Engineer: The target is a bacterial metallothionein, possibly a single domain of it.

Target sequence: MEIQLKSEITCPNCGNKKVEEMPTNACQFFYECENCKAVLKPNEGDCCVYCSYGTVPCPPIQQNKSCC

Starting antibody Fv: VH: EVQLVQSGAEVKKPGASVKVSCKASGYDITYYFHHWVRQAPGQGLEWIGGILAGLGKTYYRRKFQGRVTMTADTSTSTVYMELSSLRSEDTAVYYCARGRDDSPVVFSGLAYWGQGTLVTVSS VL: DVQVTQSPSSLSASVGDRVTITCRSSQSLEGYNGINYLSWYLHKPGKAPQLLIYDASNRASGVPDRFSGSGSGTDFTLTISSLQPEDFATYYCLQTLSNSYTFGQGTKVEIK

In silico complex, binder last:
């Protein structure tokens, strides 16, 4: 029931893991990996990078809202 | 349909600047990485840099760092490249390009290209 | 920076020939996800480049079946199974592993 604000994102390009604090009021579409510098976007059907590559989905999805 | 339409040919003197536009249609430019590539006469393709308007980030090849500025205007759906301190070796056809729209990494291939803009630098 | 080198620099061929062009990278282009970030382009004078192959082996939309890509890691190949008159052009590989792209020097395919 509580909205989780942290998600551990795994870079699909280099495998780097980092715990990030997610935006509470938006779905984040782009993410730059700090390790390999690749710019990521969500998998088809996902609205944000945390839904695709994170341990916890973005806050709007946790609240049963549409990202897109 | 996705289209990229570039501004017309330019003739410049050494030391001047040029700003080339690339008007996009059929999609929202904030969701894609846009790139600039050039080809000088008798040379191969050369990547100059790119802009990711959705993150407000630019990426430039080291060779062009300090001379190139890439910008985007989301209200007109147009990306720009400005190259300053022009030299004769900057004479080239300049292309804008957009990447593919899937893959976990935005850099998966340059699927859409503008028609090219000839920039001639001569005294 | 990642270097990519094409071979050969040029070749002469006849219509119907099988043509093979290679691209070698100074470091692996394979991501953790198993995708190889290498693409192939066709370029003719006076025209924009055309994407042929993305992710090393996937044919782009509208590209004829005679074009195929293979390879992984550091070694990649573009094959044209039966060369057609419209295929005489310069071919480029492009590495896109990160936010800094590098084209190969190009391979010019000329009519014999």
């Amino acid at each position: 029931m509580e909205i989780q604000l942290k998600s551990e994102i795994t870079c699909p390009n280099c495998g780097n893991k980092k715990v990030e604090e997610m935006p509470t009021n938006a779905c984040q579409f782009f993410y730059e990996c700090e390790n390999c510098k690749a710019v990521l976007k969500p998998n088809e059907g996902d609205c944000c990078v945390y839904c695709s590559y994170g341990t916890v989905p973005c806050p709007p999805i946790q609240q049963n809202k549409s990202c897109c | 349909e996705v289209q990229l339409v570039q501004s017309g040919a330019e003739v410049k003197k050494p030391g001047a600047s040029v700003k080339v536009s690339c008007k996009a249609s059929g999609y929202d430019i904030t969701y894609y990485f846009h790139h600039w590539v050039r080809q000088a006469p008798g040379q191969g393709l050369e990547w100059i840099g790119g802009i990711l308007a959705g993150l407000g980030k630019t990426y430039y090849r080291r060779k062009f760092q300090g001379r190139v500025t890439m910008t985007a205007d989301t209200s007109t759906s147009t990306v720009y490249m400005e190259l300053s301190s022009l030299r004769s070796e900057d004479t080239a056809v300049y292309y804008c390009a957009r990447g593919r729209d899937d893959s976990p990494v935005v850099f998966s291939g340059l699927a859409y290209w503008g028609q090219g803009t000839l920039v001639t630098v001569s005294s | 920076d990642v270097q990519v080198t094409q071979s050969p620099s040029s070749l002469s061929a006849s219509v119907g020939d099988r043509v093979t062009i290679t691209c070698r990278s100074s470091q692996s282009l394979e991501g953790y996800n198993g995708i190889n970030y290498l693409s192939w382009y066709l370029h003719k004078p006076g025209k924009a480049p055309q994407l042929l192959i993305y992710d090393a082996s996937n044919r782009a939309s509208g590209v004829p079946d005679r074009f195929s890509g293979s390879g992984s890691g550091t070694d990649f190949t573009l094959t044209i199974s039966s060369l057609q008159p419209e295929d005489f052009a310069t071919y480029y590989c492009l590495q896109t592993l990160s936010n800094s792209y590098t084209f190969g020097q190009g391979t010019k395919v000329e009519i014999k």

Numbering runs sequentially along each chain. Where is the site?

Analyst: All structures and binding changes here are predictions, not measurements. The heavy chain covers target Phe29, Phe30, Glu32 and the stretch from Ala38 to Lys41. The light chain mainly meets target Pro12 to Gly15.

Engineer: If the light Y32V variant were built, would it beat the starting design at binding the target?

Analyst: Probably not; they are predicted to be even, so tyrosine stays. In CDR-L1, valine keeps the backbone hydrogen bond with target Asn13 and still rests against Cys14. It gives up the ring's contact with target Gly15, apparently at little cost.

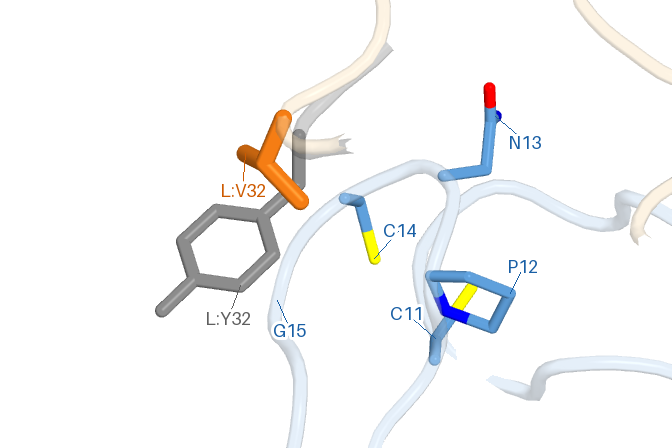
Light Y32V is shown with the old side chain in gray, the new one in orange and target Cys11 to Gly15 in blue. Only one of the repeated predictions is pictured each time, with dashes for its possible hydrogen bonds; only those that persist from model to model count as bonds in the text.

Engineer: Is heavy Y31W better, worse or the same for binding?

Analyst: About the same in the predictions, and it is not kept. Either ring at this CDR-H1 position lies against target Phe29. Elsewhere, heavy Tyr59 gains contact with target Val39, while heavy Phe107 loses target Ala38.

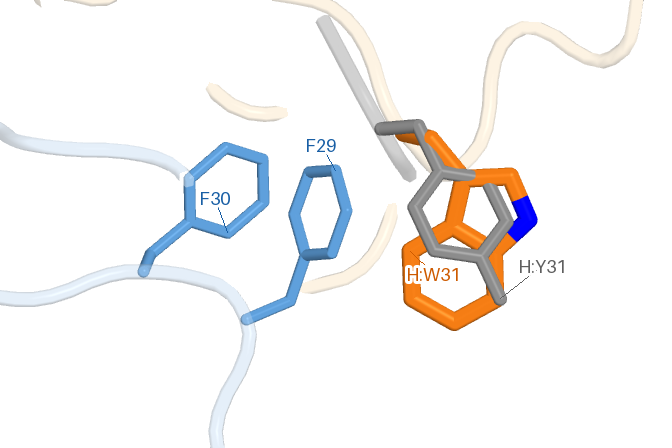
Heavy Y31W is shown with target Phe29 and Phe30.

Engineer: Does heavy K57E leave the target bound more firmly?

Analyst: No, less firmly, by prediction, so lysine stays. Heavy Lys57 in CDR-H2 forms a salt bridge with target Glu32. Glutamate would put two negative charges together, a plausible cause, though the variant cannot be placed reliably on the target.

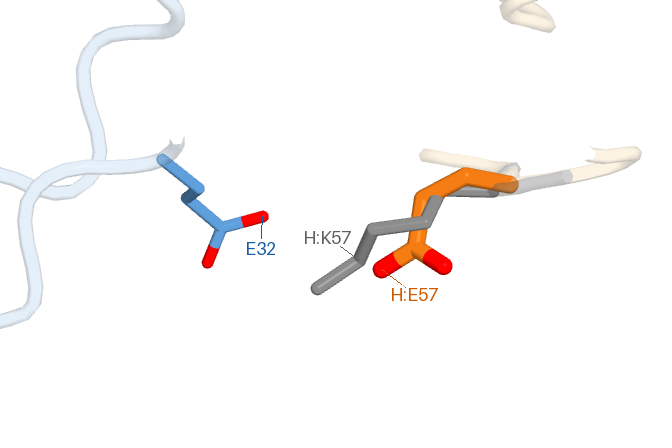
Heavy K57E is overlaid on the earlier design's pose, beside target Glu32.

Engineer: Would a heavy Y59V variant outdo the starting design?

Analyst: Probably not; the two are computed to be level, and tyrosine stays. Valine removes this CDR-H2 residue's hydrogen bond to target Glu32, which suggests that bond is dispensable. Heavy Lys57 gains contact with target Val39 as heavy Phe107 loses it, and the backbone of light Leu97 loses its bond to target Asn13.

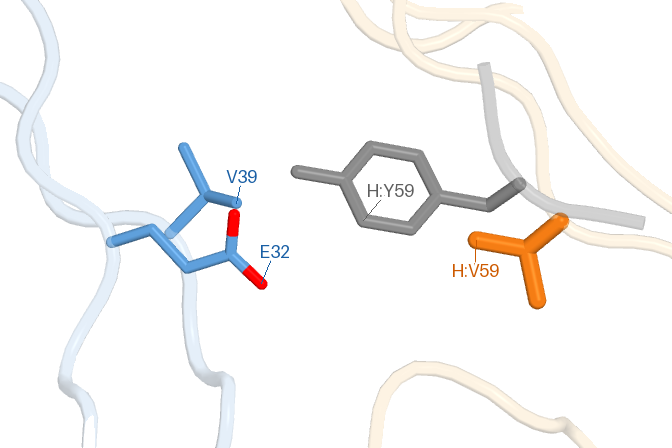
Heavy Y59V is shown with target Glu32 and Val39.

Engineer: How does light Y37N compare: better, worse or the same?

Analyst: Predicted binding is about the same, so it is set aside. Tyrosine and asparagine alike only graze target Asn13 from this CDR-L1 position.

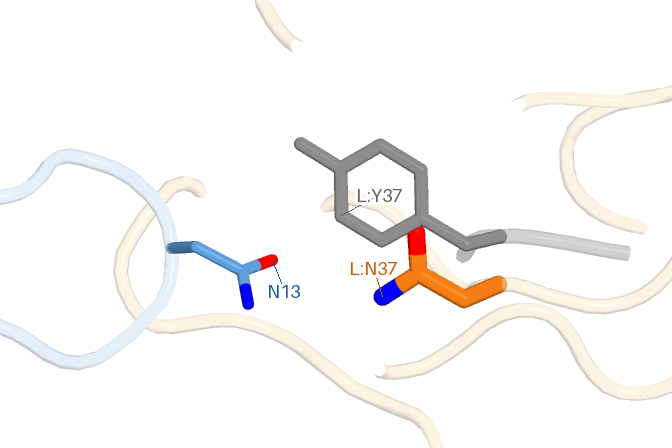
Light Y37N is shown with target Asn13.

Engineer: Is the target held more firmly with heavy V105T?

Analyst: Yes, the predicted hold is firmer, making this the best design so far. Valine in CDR-H3 skims target Ala38, Val39 and Leu40. Threonine, similar in shape but bearing a hydroxyl, skims Lys41 too. The backbone of heavy Ser103 gains a hydrogen bond to target Lys41, while heavy Val106 stops resting on that lysine. The benefit may come from how the loop settles.

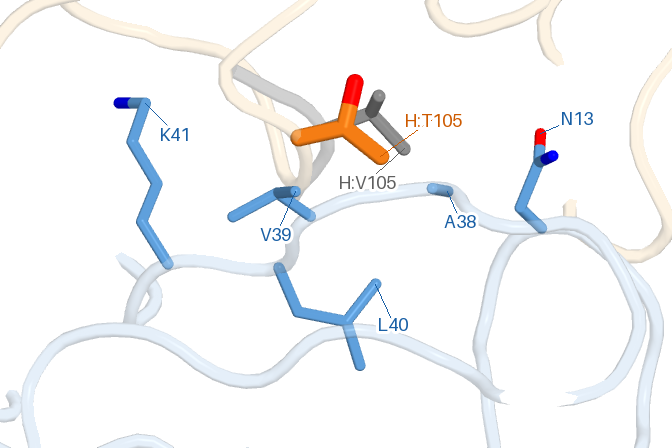
Heavy V105T is shown with target Asn13 and Ala38 to Lys41.

Engineer: Would adding heavy T30I beat the best design so far?

Analyst: Probably not; a tie is expected, and threonine stays. Either residue in CDR-H1 has only glancing contact with target Phe30. The bond from heavy Ser103 to target Lys41 disappears without evident cost, so it seems unlikely to explain the previous gain alone.

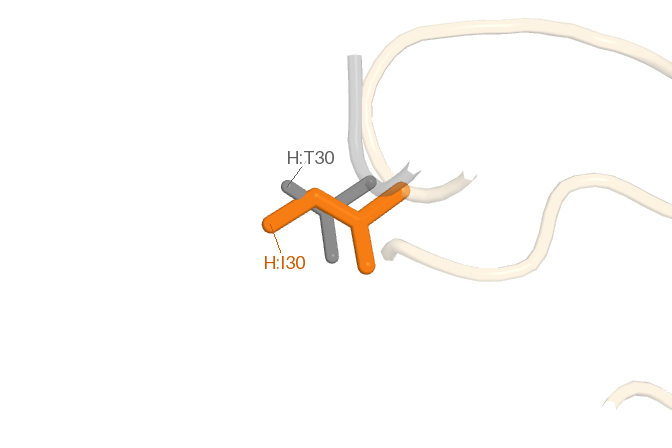
Heavy T30I is shown with no target residue near enough to draw.

Engineer: Is light G31A an improvement, a setback or neither?

Analyst: A predicted improvement, and it carries forward. Glycine in CDR-L1 hardly reaches target Asn13, whereas alanine sits against it. The added methyl group may fill a small gap, and may also restrain a flexible loop.

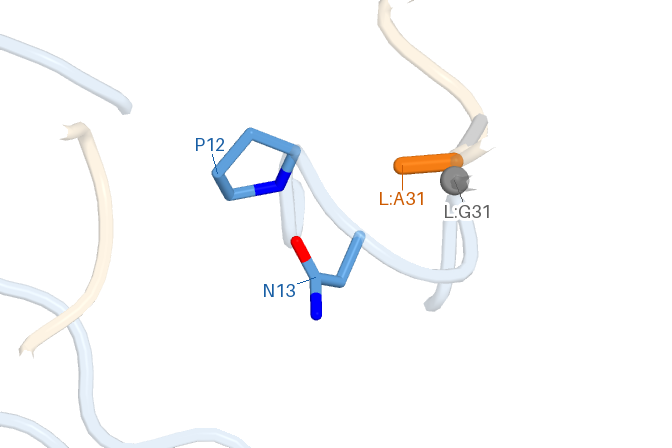
Light G31A is shown with target Pro12 and Asn13.

Engineer: Do light Y32A, Y37K and A56G together tighten binding?

Analyst: Yes, modelled binding is tighter, and all three are kept. Light Ala32 retains the backbone hydrogen bonds with target Pro12 and Asn13 and the contact with Cys14, but sheds tyrosine's packing against Asn13 and Gly15. Light Tyr37 by now hydrogen-bonds to target Asn13, whereas lysine finds no lasting partner. Light position 56, in CDR-L2, has none before or after. These losses do not explain the gain, and no single mutation can take the credit.

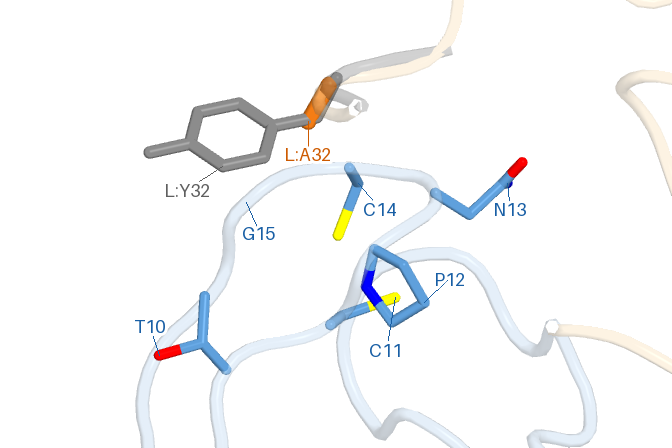
Light Y32A is shown with target Thr10 to Gly15.

Engineer: If heavy D101E were built, would it surpass the best design so far?

Analyst: Probably not; the prediction is a draw, so aspartate stays. This CDR-H3 residue bonds to target Lys41 through its backbone, which the longer glutamate does as well.

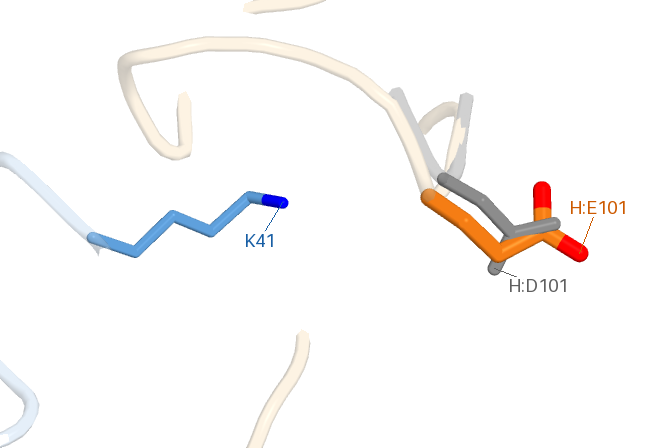
Heavy D101E is shown with target Lys41.

Engineer: Does heavy K57N bind better, worse or the same?

Analyst: Far worse, by prediction, and it is dropped. Neutral asparagine cannot form lysine's salt bridge with target Glu32, and no trustworthy bound arrangement emerges. Since both a neutral and an acidic replacement fall short, losing the long, positive side chain is a likelier explanation than repulsion alone.

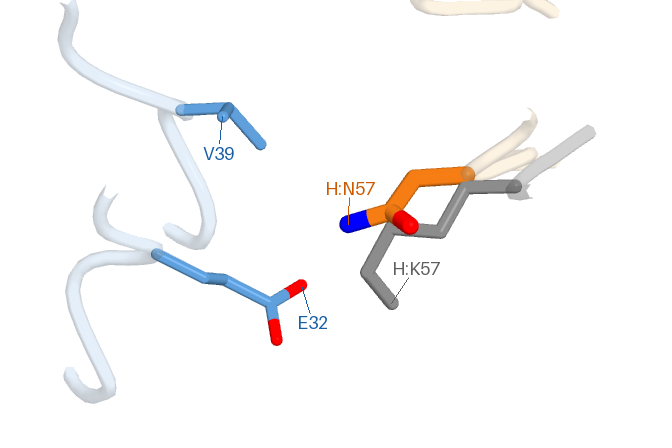
Heavy K57N is shown with target Glu32 and Val39.

Engineer: Does heavy L55I give a firmer grip?

Analyst: No, a weaker one is expected, so leucine stays. Leucine in CDR-H2 nestles against target Phe30, while isoleucine merely brushes it. They are the same size, but isoleucine branches nearer the backbone, which probably fits that ring less well.

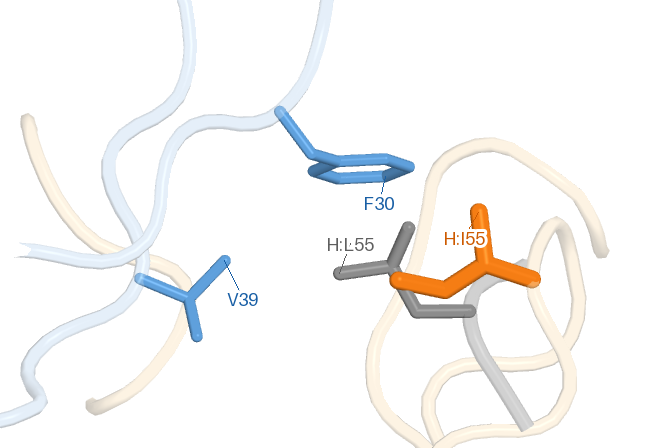
Heavy L55I is shown with target Phe30 and Val39.

Engineer: Would a heavy F33L variant beat the best design so far?

Analyst: Most likely yes, according to the predictions, and it carries forward. Neither residue at this CDR-H1 position is in consistent contact with the target, so the contacts offer no explanation. An indirect effect on loop shape is possible.

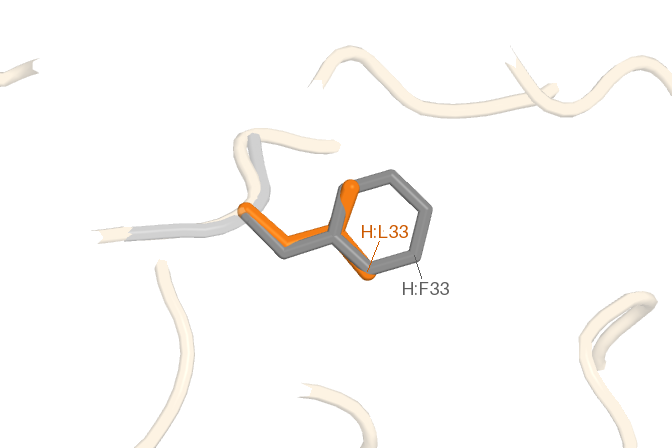
Heavy F33L is shown with no target residue within drawing distance.

Engineer: Is a variant with heavy Y32Q, heavy D102H and light A31I better, worse or the same?

Analyst: Worse, as computed, and none is kept. In CDR-H1, heavy Gln32 just reaches target Lys41, where tyrosine has no regular contact. In CDR-H3, heavy His102 lies against target Glu44, replacing an aspartate close to that like charge. Light Ile31 meets target Asn13 as alanine does, and light Asn33 gains a hydrogen bond to the backbone of target Pro12.

However, heavy Leu52 loses contact with target Val39, and the backbones of heavy Asp101 and Pro104 lose their bonds to target Lys41 and Tyr53, respectively. Those losses may outweigh any relief of repulsion, but the blame cannot be assigned to one mutation.

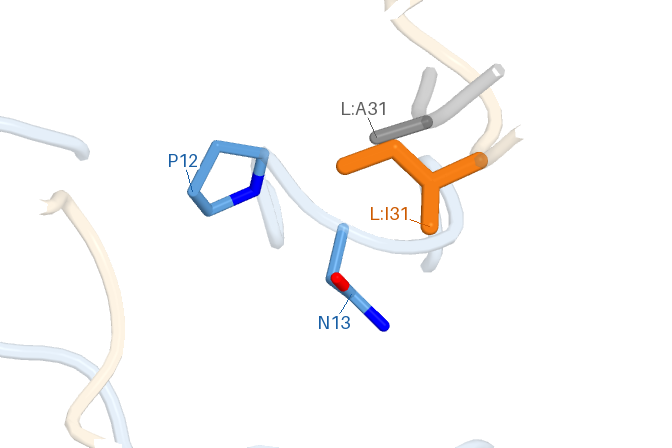
Light A31I is shown with target Pro12 and Asn13.

Engineer: Does heavy S103G leave the target more tightly bound?

Analyst: No, less tightly in the predictions, so serine stays. Both residues only graze target Lys41, so the contacts leave this unexplained. Glycine may make CDR-H3 more flexible and costlier to hold in its bound shape.

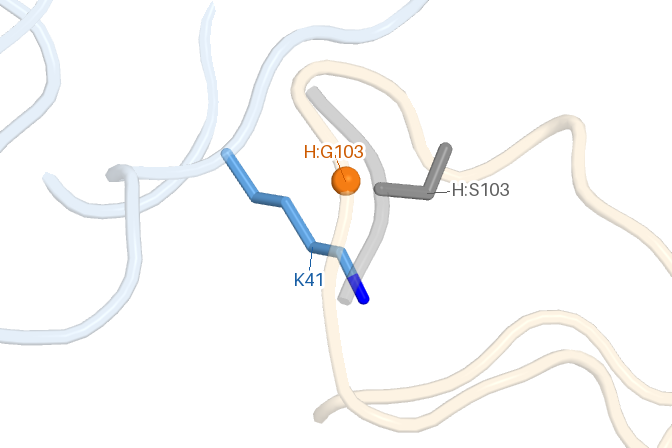
Heavy S103G is shown with target Lys41.

Engineer: Would light N97 in place of leucine, the L97N variant, outperform the best design so far?

Analyst: Probably not; they are modelled as even, and leucine stays. Either residue in CDR-L3 makes only marginal contact with target Asn13. Target Val39 trades partners, gaining heavy Phe107 and losing heavy Leu52.

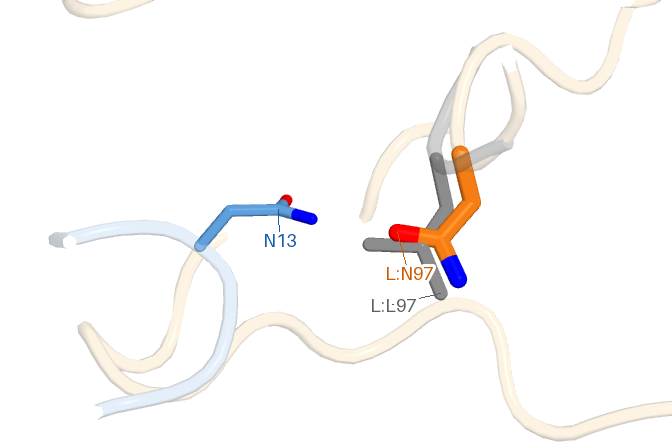
Light L97N is shown with target Asn13.

Engineer: Which design is best overall?

Analyst: The one carrying heavy F33L and V105T with light G31A, Y32A, Y37K and A56G. It is predicted to bind far better than the start, and its interface is modelled with confidence.

Final sequence: VH: EVQLVQSGAEVKKPGASVKVSCKASGYDITYYLHHWVRQAPGQGLEWIGGILAGLGKTYYRRKFQGRVTMTADTSTSTVYMELSSLRSEDTAVYYCARGRDDSPTVFSGLAYWGQGTLVTVSS VL: DVQVTQSPSSLSASVGDRVTITCRSSQSLEAANGINKLSWYLHKPGKAPQLLIYDGSNRASGVPDRFSGSGSGTDFTLTISSLQPEDFATYYCLQTLSNSYTFGQGTKVEIK

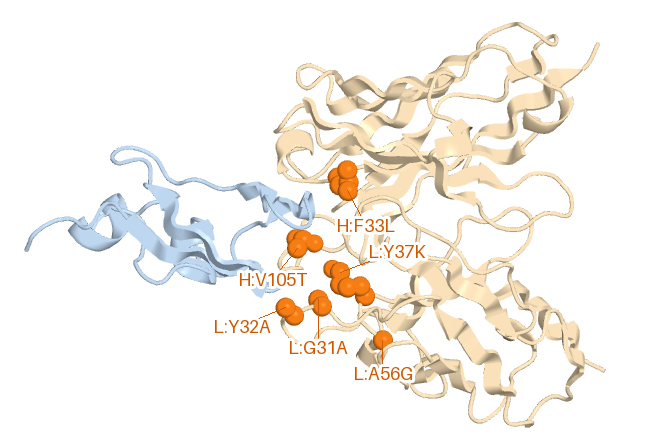
The final complex is shown with the target in pale blue, the binder in pale orange and the side chains changed from the start as orange spheres.

Engineer: What does this target want from a binder?

Analyst: The predictions favor a positive charge opposite target Glu32, supplied by heavy Lys57, beside a well-fitted hydrophobic patch. That patch has an aromatic ring at heavy 31 against target Phe29, heavy Leu55 against Phe30, heavy Leu52 and Val106 against Phe30 and Val39, and heavy Phe107 against Ala38.

They also favor backbone pairing: heavy Pro104 and Val106 with target Lys41 and Val39, and light Ala32 and Asn33 with the target loop at Pro12 and Asn13. Alanine suits light 31, and light 32 needs no large ring. Threonine at heavy 105 and leucine at heavy 33 are preferred, perhaps for shaping their loops.

The predictions argue against removing the charge at heavy 57, against isoleucine at heavy 55 and against glycine at heavy 103. They also disfavor combining heavy Y32Q and D102H with light A31I, even though that removes a like charge near target Glu44.